A nanobody against an archaeal CooT family nickel-binding protein

This site on an archaeal CooT family nickel-binding protein poses a mixed chemical problem. A glutamate-rich loop lies beside strands bearing leucine and valine, so a binder must satisfy charges and backbone hydrogen bonds while covering nonpolar surface.

Target sequence: MCEFVVYLEEKGSKEREVVTREVIKAKKRDGKTVLMDASGNVTQVEHASIEVVDTLMQELVLRKER

Starting nanobody: QVQLVESGGGLVQAGGSLRLSCAASGSISDILKSGWYRQAPGKQRELVATIASSGSTNYADSVKGRFTISRDNAKNTVYLQMNSLKPEDTAVYYCRHYIFQSRTLRDYWGQGTQVTVSS

All structures and binding outcomes here come from computation, and none is measured. Numbering runs sequentially along each chain.

Initially, binder residues 103 to 105 of CDR3 pair with the target strand from Val42 to Glu46, while binder Lys33, Tyr37 and Arg96 engage target Glu10. Each mutant is built on the current lead, the best nanobody so far, and compared with it.

Mutant 1. Histidine in place of Lys33, asparagine in place of Ala52, and lysine in place of both Arg96 and Arg103 are predicted to be strongly affinity-reducing. Lys33 and Arg96 normally form salt bridges with target Glu10, and Arg103 hydrogen-bonds to target Val42 and Thr43. No reliable pose emerges, so the responsible mutation is unknown.

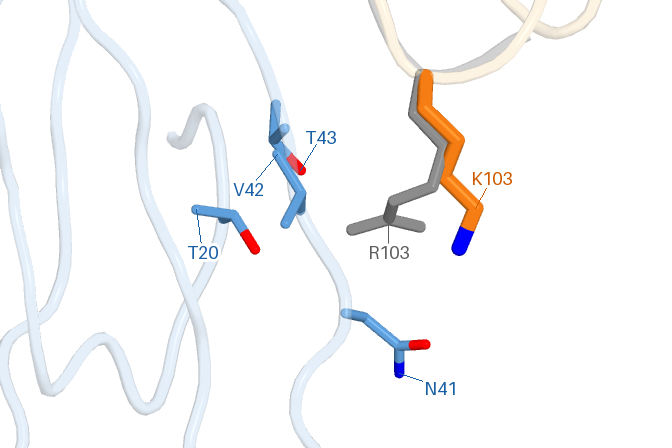
Lysine in place of Arg103, with the old side chain gray, the new one orange, and target residues including Val42 and Thr43 blue. These views use one predicted model apiece and draw its polar contacts as dashes; the text follows the consensus of the predictions, so the two can differ.

Mutant 2. Methionine in place of Leu32 and proline in place of Tyr98, versus the current lead: much weaker predicted binding. Leu32 ordinarily rests against target Glu17, and Tyr98 against target Leu8 and Lys64. The mutant cannot be placed confidently; proline may both remove that packing and distort CDR3.

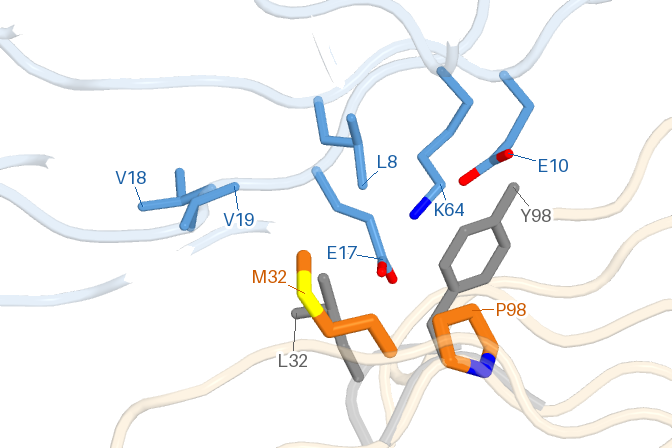
Methionine and proline in place of Leu32 and Tyr98, with target Leu8, Glu17 and Lys64.

Mutant 3. The model says proline in place of Asn58 and isoleucine in place of Leu105 greatly weaken the interface. In the lead, Asn58 touches target Glu15, while Leu105 covers target Val19 and Val45 and pairs with the strand backbone. Backbone restriction or altered branching could matter, but the new contacts are uncertain.

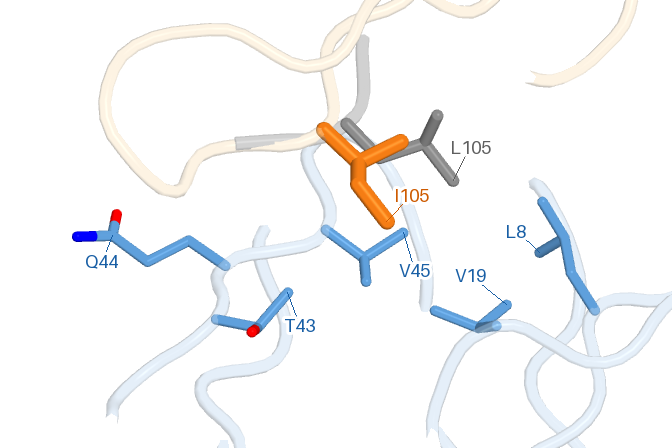
Isoleucine in place of Leu105, with target Val19 and Val45.

Mutant 4. With aspartate in place of Arg103 and asparagine in place of Asp107, recognition is expected to deteriorate sharply. No dependable complex results. Aspartate probably lacks arginine's reach toward target Val42 and Thr43, and neutral asparagine cannot keep Asp107's salt bridge to target Lys64.

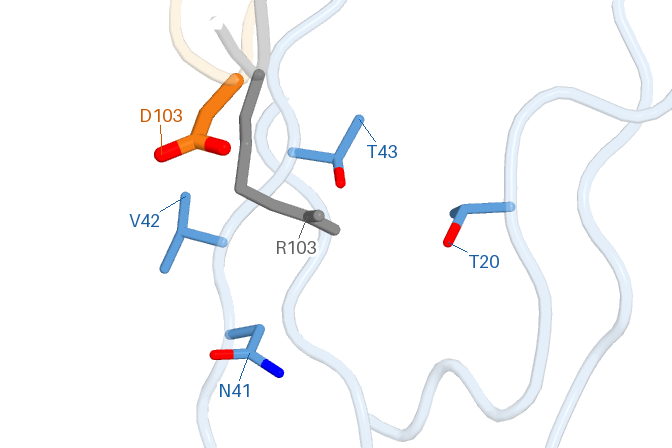
Aspartate in place of Arg103, overlaid on the earlier pose, with target Val42 and Thr43.

Mutant 5. Where asparagine stands in place of Leu32 and glutamine in place of Arg96, predicted affinity falls steeply. The binding geometry is unresolved. Glutamine removes a charge paired with target Glu10, a plausible cost, though Leu32's contact with target Glu17 may suffer too.

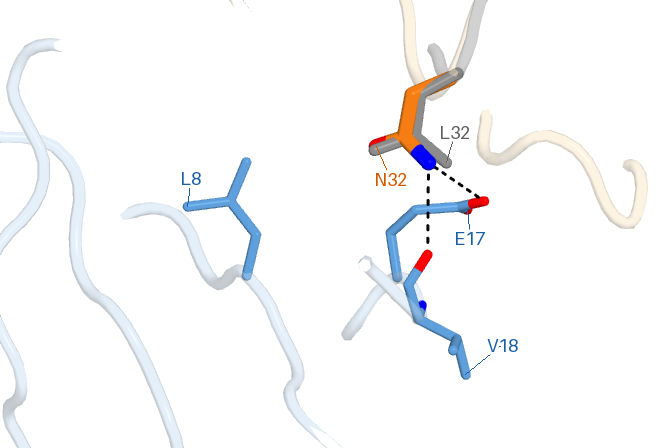
Asparagine in place of Leu32, with target Leu8, Glu17 and Val18.

Mutant 6. Arginine in place of Lys33 and methionine in place of Arg103 are computed to be strongly affinity-reducing. Arg33 keeps the salt bridge to target Glu10 and adds bonds to target Glu17 and the Leu8 backbone. Met103 retains packing and backbone pairing but loses the hydrogen bonds to target Val42 and Thr43, which may outweigh those gains.

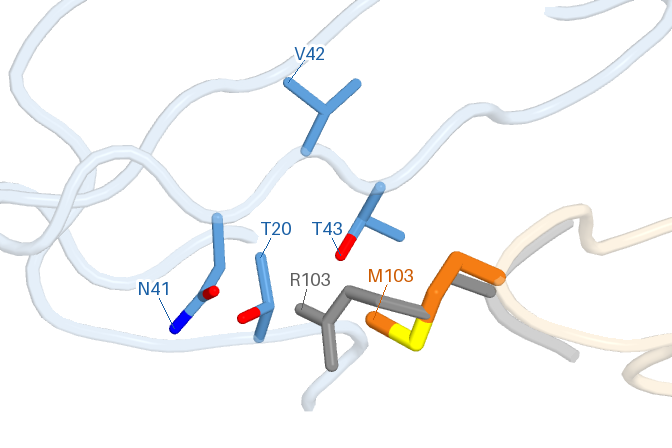
Methionine in place of Arg103, with target Val42 and Thr43.

Mutant 7. Isoleucine in place of Thr57, alanine in place of Tyr98, phenylalanine in place of Arg103 and tyrosine in place of Leu105, versus the current lead: far weaker modelled binding. Thr57 has no stable partner, but the others meet target Leu8, Val42 and Val45, respectively. With no trustworthy pose, disrupted CDR3 packing is only a guess.

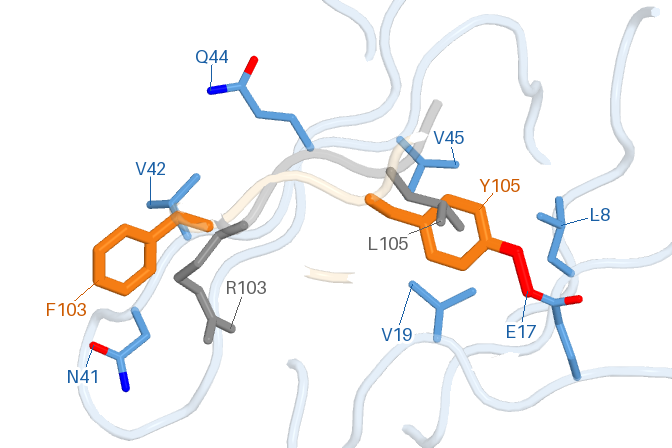
Tyrosine and phenylalanine in place of Leu105 and Arg103, with target Val19, Val42 and Val45.

Mutant 8. The model says histidine in place of Leu32 and asparagine in place of Ser102 weaken the interface. His32 trades packing against target Glu17 for a hydrogen bond to the target's Val18 backbone, while position 102 stays unengaged. Binder Arg96 and Arg106 now approach target Lys64 and Lys32, respectively, suggesting charge repulsion.

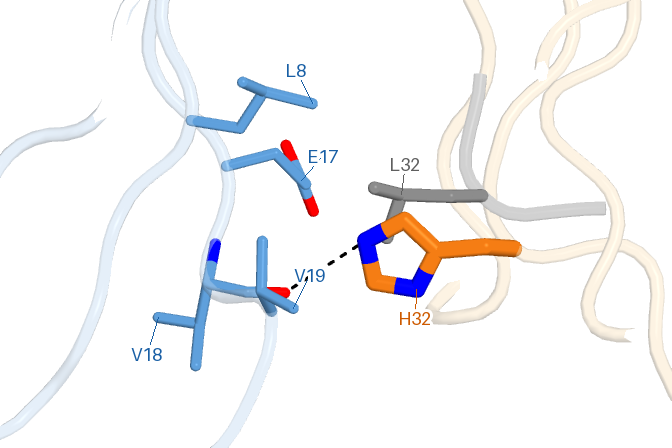
Histidine in place of Leu32, with target Glu17 and Val18.

Mutant 9. Should valine go in place of Arg103 and glycine in place of Leu105, predicted recognition deteriorates severely. No convincing arrangement is found. Valine cannot make arginine's side-chain hydrogen bonds, and glycine offers nothing to cover target Val19 and Val45, so the strand pairing may lose support.

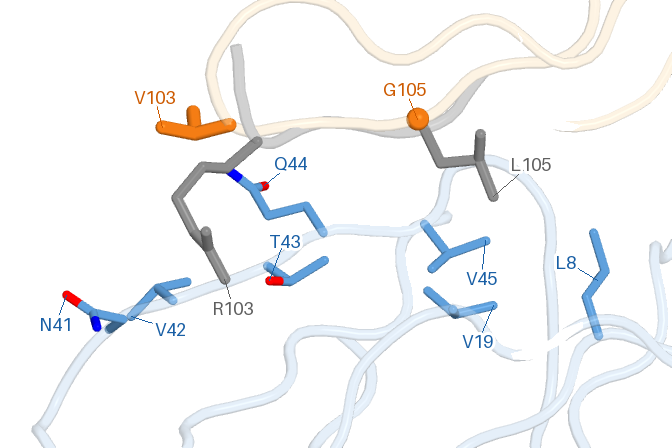
Valine and glycine in place of Arg103 and Leu105, overlaid on the earlier pose, with target Val42 and Val45.

Mutant 10. With methionine in place of Leu32 and glutamine in place of Asp107, computed affinity drops sharply. The pose is uncertain. Losing the salt bridge to target Lys64 is a possible cause, but cannot be separated from changing the side chain beside target Glu17. The starting design remains the current lead.

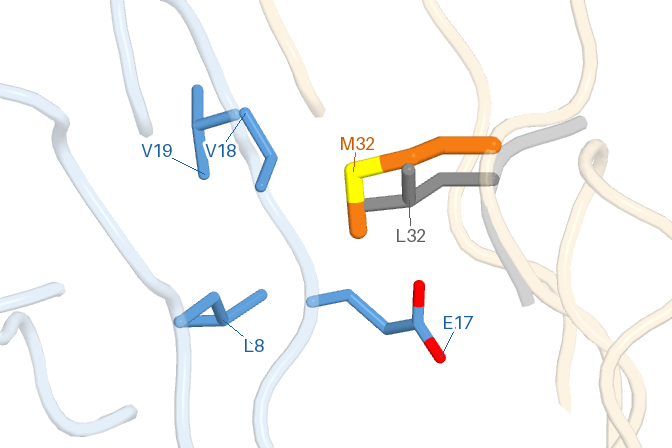
Methionine in place of Leu32, with target Leu8 and Glu17.

Mutant 11. Tyrosine in place of Leu32 and asparagine in place of Ser56 are predicted to be affinity-enhancing. Whereas leucine meets only target Glu17, Tyr32 also covers target Leu8, Val18 and Val19 and hydrogen-bonds to the Glu17 backbone. Ser56 only grazes target Glu15; Asn56 hydrogen-bonds to Glu17. A broad ring with a polar tip seems suited to this mixed patch, though either mutation may contribute. Both are carried forward.

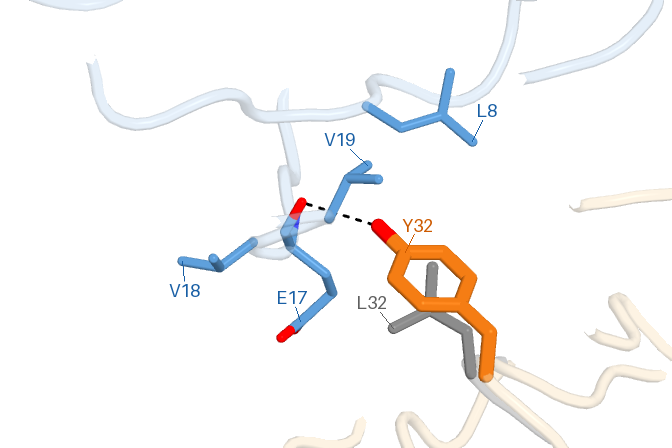
Tyrosine in place of Leu32, with target Leu8, Glu17, Val18 and Val19.

Mutant 12. Proline in place of Phe100 and aspartate in place of Thr104, versus the current lead: much weaker expected binding. In the lead, Phe100 lies against target Thr43, and Thr104 against target Gln44 and Glu46. Proline could bend the loop and aspartate could repel Glu46, but no reliable structure confirms either.

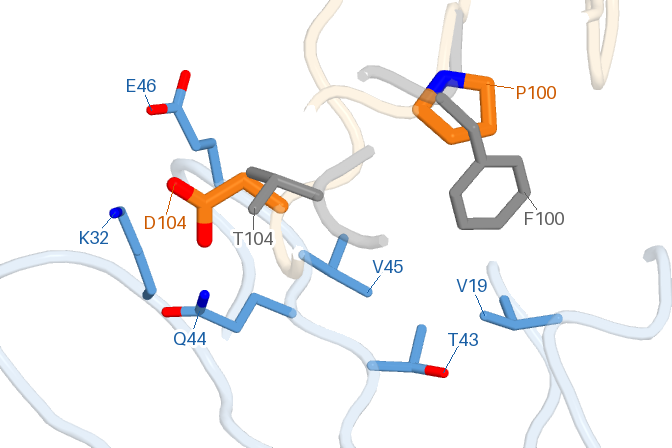
Aspartate and proline in place of Thr104 and Phe100, overlaid on the earlier pose, with target Thr43 and Glu46.

Mutant 13. The model says valine in place of Tyr32 and lysine in place of Arg96 severely weaken the interface. The new contacts are unresolved. Valine is probably too small for tyrosine's patch, and lysine, although positive, may not reproduce arginine's bonds to target Glu10 and the target's Arg66 backbone.

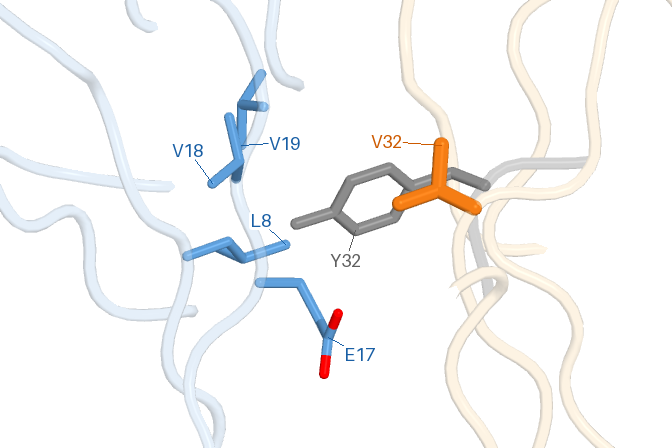
Valine in place of Tyr32, with target Leu8, Glu17 and Val19.

Mutant 14. With arginine in place of Lys33 and aspartate in place of Asn58, recognition is expected to improve. Arg33 keeps the salt bridge to target Glu10, packs against it and hydrogen-bonds to the target's Leu8 backbone, perhaps helped by its branched tip. Asp58 exchanges contact with target Glu15 for hydrogen bonds to target Ser13 and the Lys14 backbone. Their contributions are not separated, and both join the current lead.

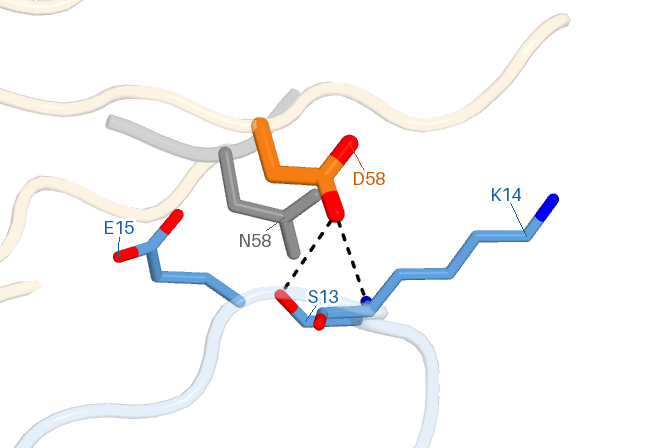
Aspartate in place of Asn58, with target Ser13, Lys14 and Glu15.

Mutant 15. Where valine stands in place of Tyr32 and leucine in place of Thr104, predicted affinity plunges. Val32 still touches target Glu17 but loses the hydrogen bond there and the packing against target Leu8, Val18 and Val19. Leu104 keeps target Gln44 and trades Glu46 for target Lys32. Reduced coverage may be to blame, along with new like-charge approaches such as binder Arg96 to target Lys64.

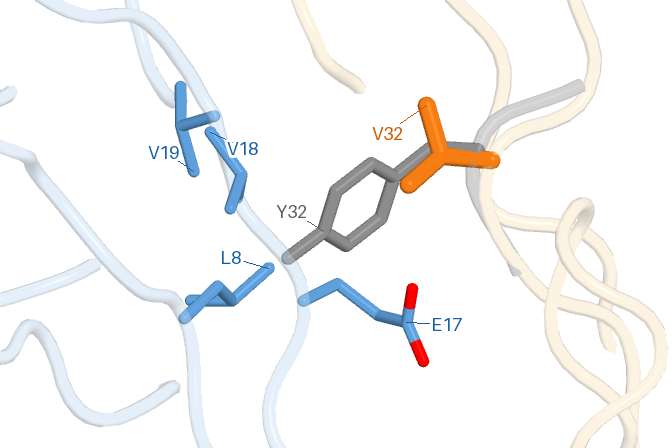
Valine in place of Tyr32, with target Leu8, Glu17, Val18 and Val19.

Mutant 16. Serine in place of Asp30, isoleucine in place of both Ser53 and Thr57, and asparagine in place of Asp58 are computed to be affinity-enhancing. Ile53 packs against target Glu17 where serine hydrogen-bonds, Asn58 gives up the bonds to target Ser13 and Lys14, and positions 30 and 57 still lack persistent contacts. Elsewhere, binder Tyr32, Thr50 and Ser54 gain interactions with target Leu8, Glu10 and Glu17, respectively. These exchanges do not clearly explain the gain, though shedding negative charge may suit an acidic site. All four mutations are kept.

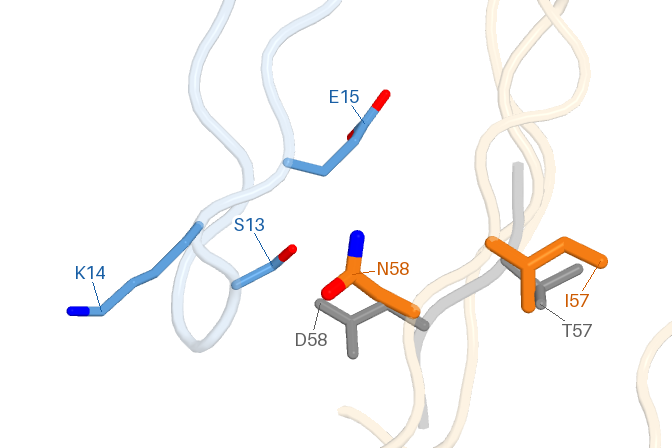
Asparagine and isoleucine in place of Asp58 and Thr57, with target Ser13, Lys14 and Glu15.

Mutant 17. Histidine in place of Tyr98 and arginine in place of Leu105, versus the current lead: far weaker predicted binding. No credible pose appears. Histidine may fall short of tyrosine's partners, target Leu8, Glu10 and Lys64, while arginine would bring charge to leucine's nonpolar contact with target Val45.

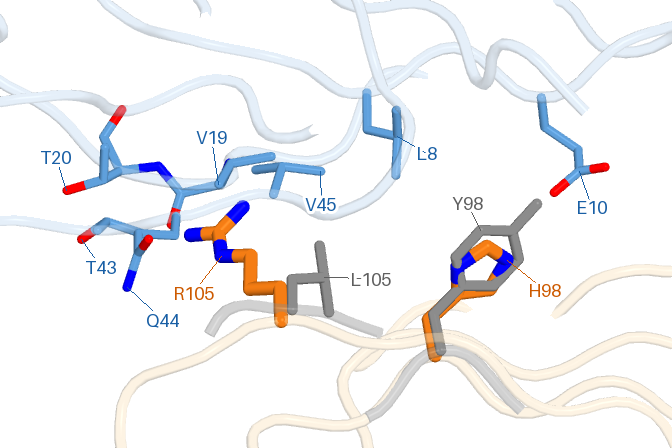
Arginine and histidine in place of Leu105 and Tyr98, overlaid on the earlier pose, with target Leu8, Glu10 and Val45.

Mutant 18. The model says tyrosine in place of Phe100 and proline in place of Leu105 greatly weaken the interface. Phe100 only brushes target Val19 and Thr43, whereas Leu105 pairs its backbone with target Gln44 and Glu46. Proline lacks the amide hydrogen this pairing needs, making it the likelier cause, although the mutant's placement is uncertain.

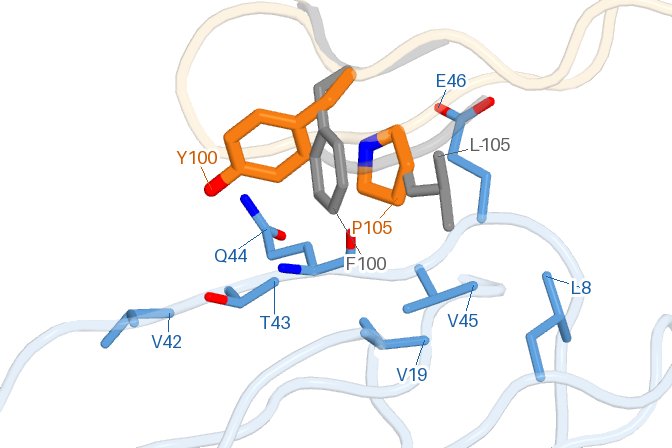
Proline and tyrosine in place of Leu105 and Phe100, overlaid on the earlier pose, with target Gln44, Val45 and Glu46.

The best design is mutant 16, predicted to bind far better than the start. It carries Ser30, Tyr32, Arg33, Ile53, Asn56 and Ile57, with Asn58 restored.

Final sequence: QVQLVESGGGLVQAGGSLRLSCAASGSISSIYRSGWYRQAPGKQRELVATIAISGNINYADSVKGRFTISRDNAKNTVYLQMNSLKPEDTAVYYCRHYIFQSRTLRDYWGQGTQVTVSS

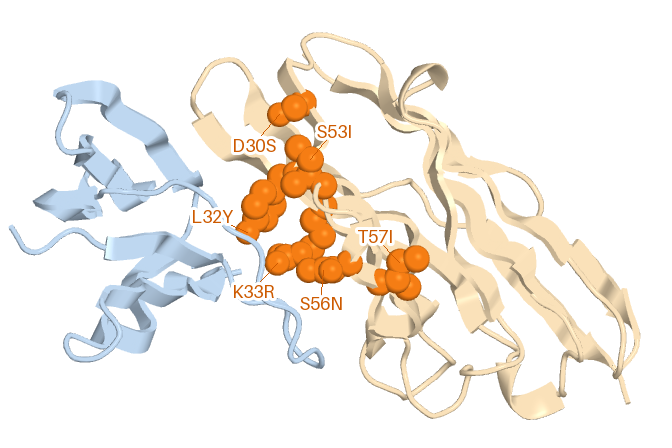
The final complex, with the target pale blue, the binder pale orange and side chains that differ from the start as orange spheres.

For this target, the predictions favor a binder that surrounds target Glu10 with positive charge and hydroxyl groups, here Arg33, Tyr37 and Tyr98. They favor tyrosine at binder position 32, spanning target Leu8 and Glu17 through Val19, with binder residues 52 to 54 supplying packing and hydrogen bonds at Glu17. Along the target strand, they favor an intact CDR3: long, hydrogen-bonding Arg103, small polar Thr104, aliphatic Leu105, and Arg106 and Asp107 opposite target Glu46 and Lys64.

The predictions discourage proline in CDR3, a small side chain at binder position 32, like charges facing across the interface, and replacing binder Arg96, Tyr98, Arg103, Thr104, Leu105 or Asp107. Every mutant combines mutations, so these preferences for individual positions remain inferences.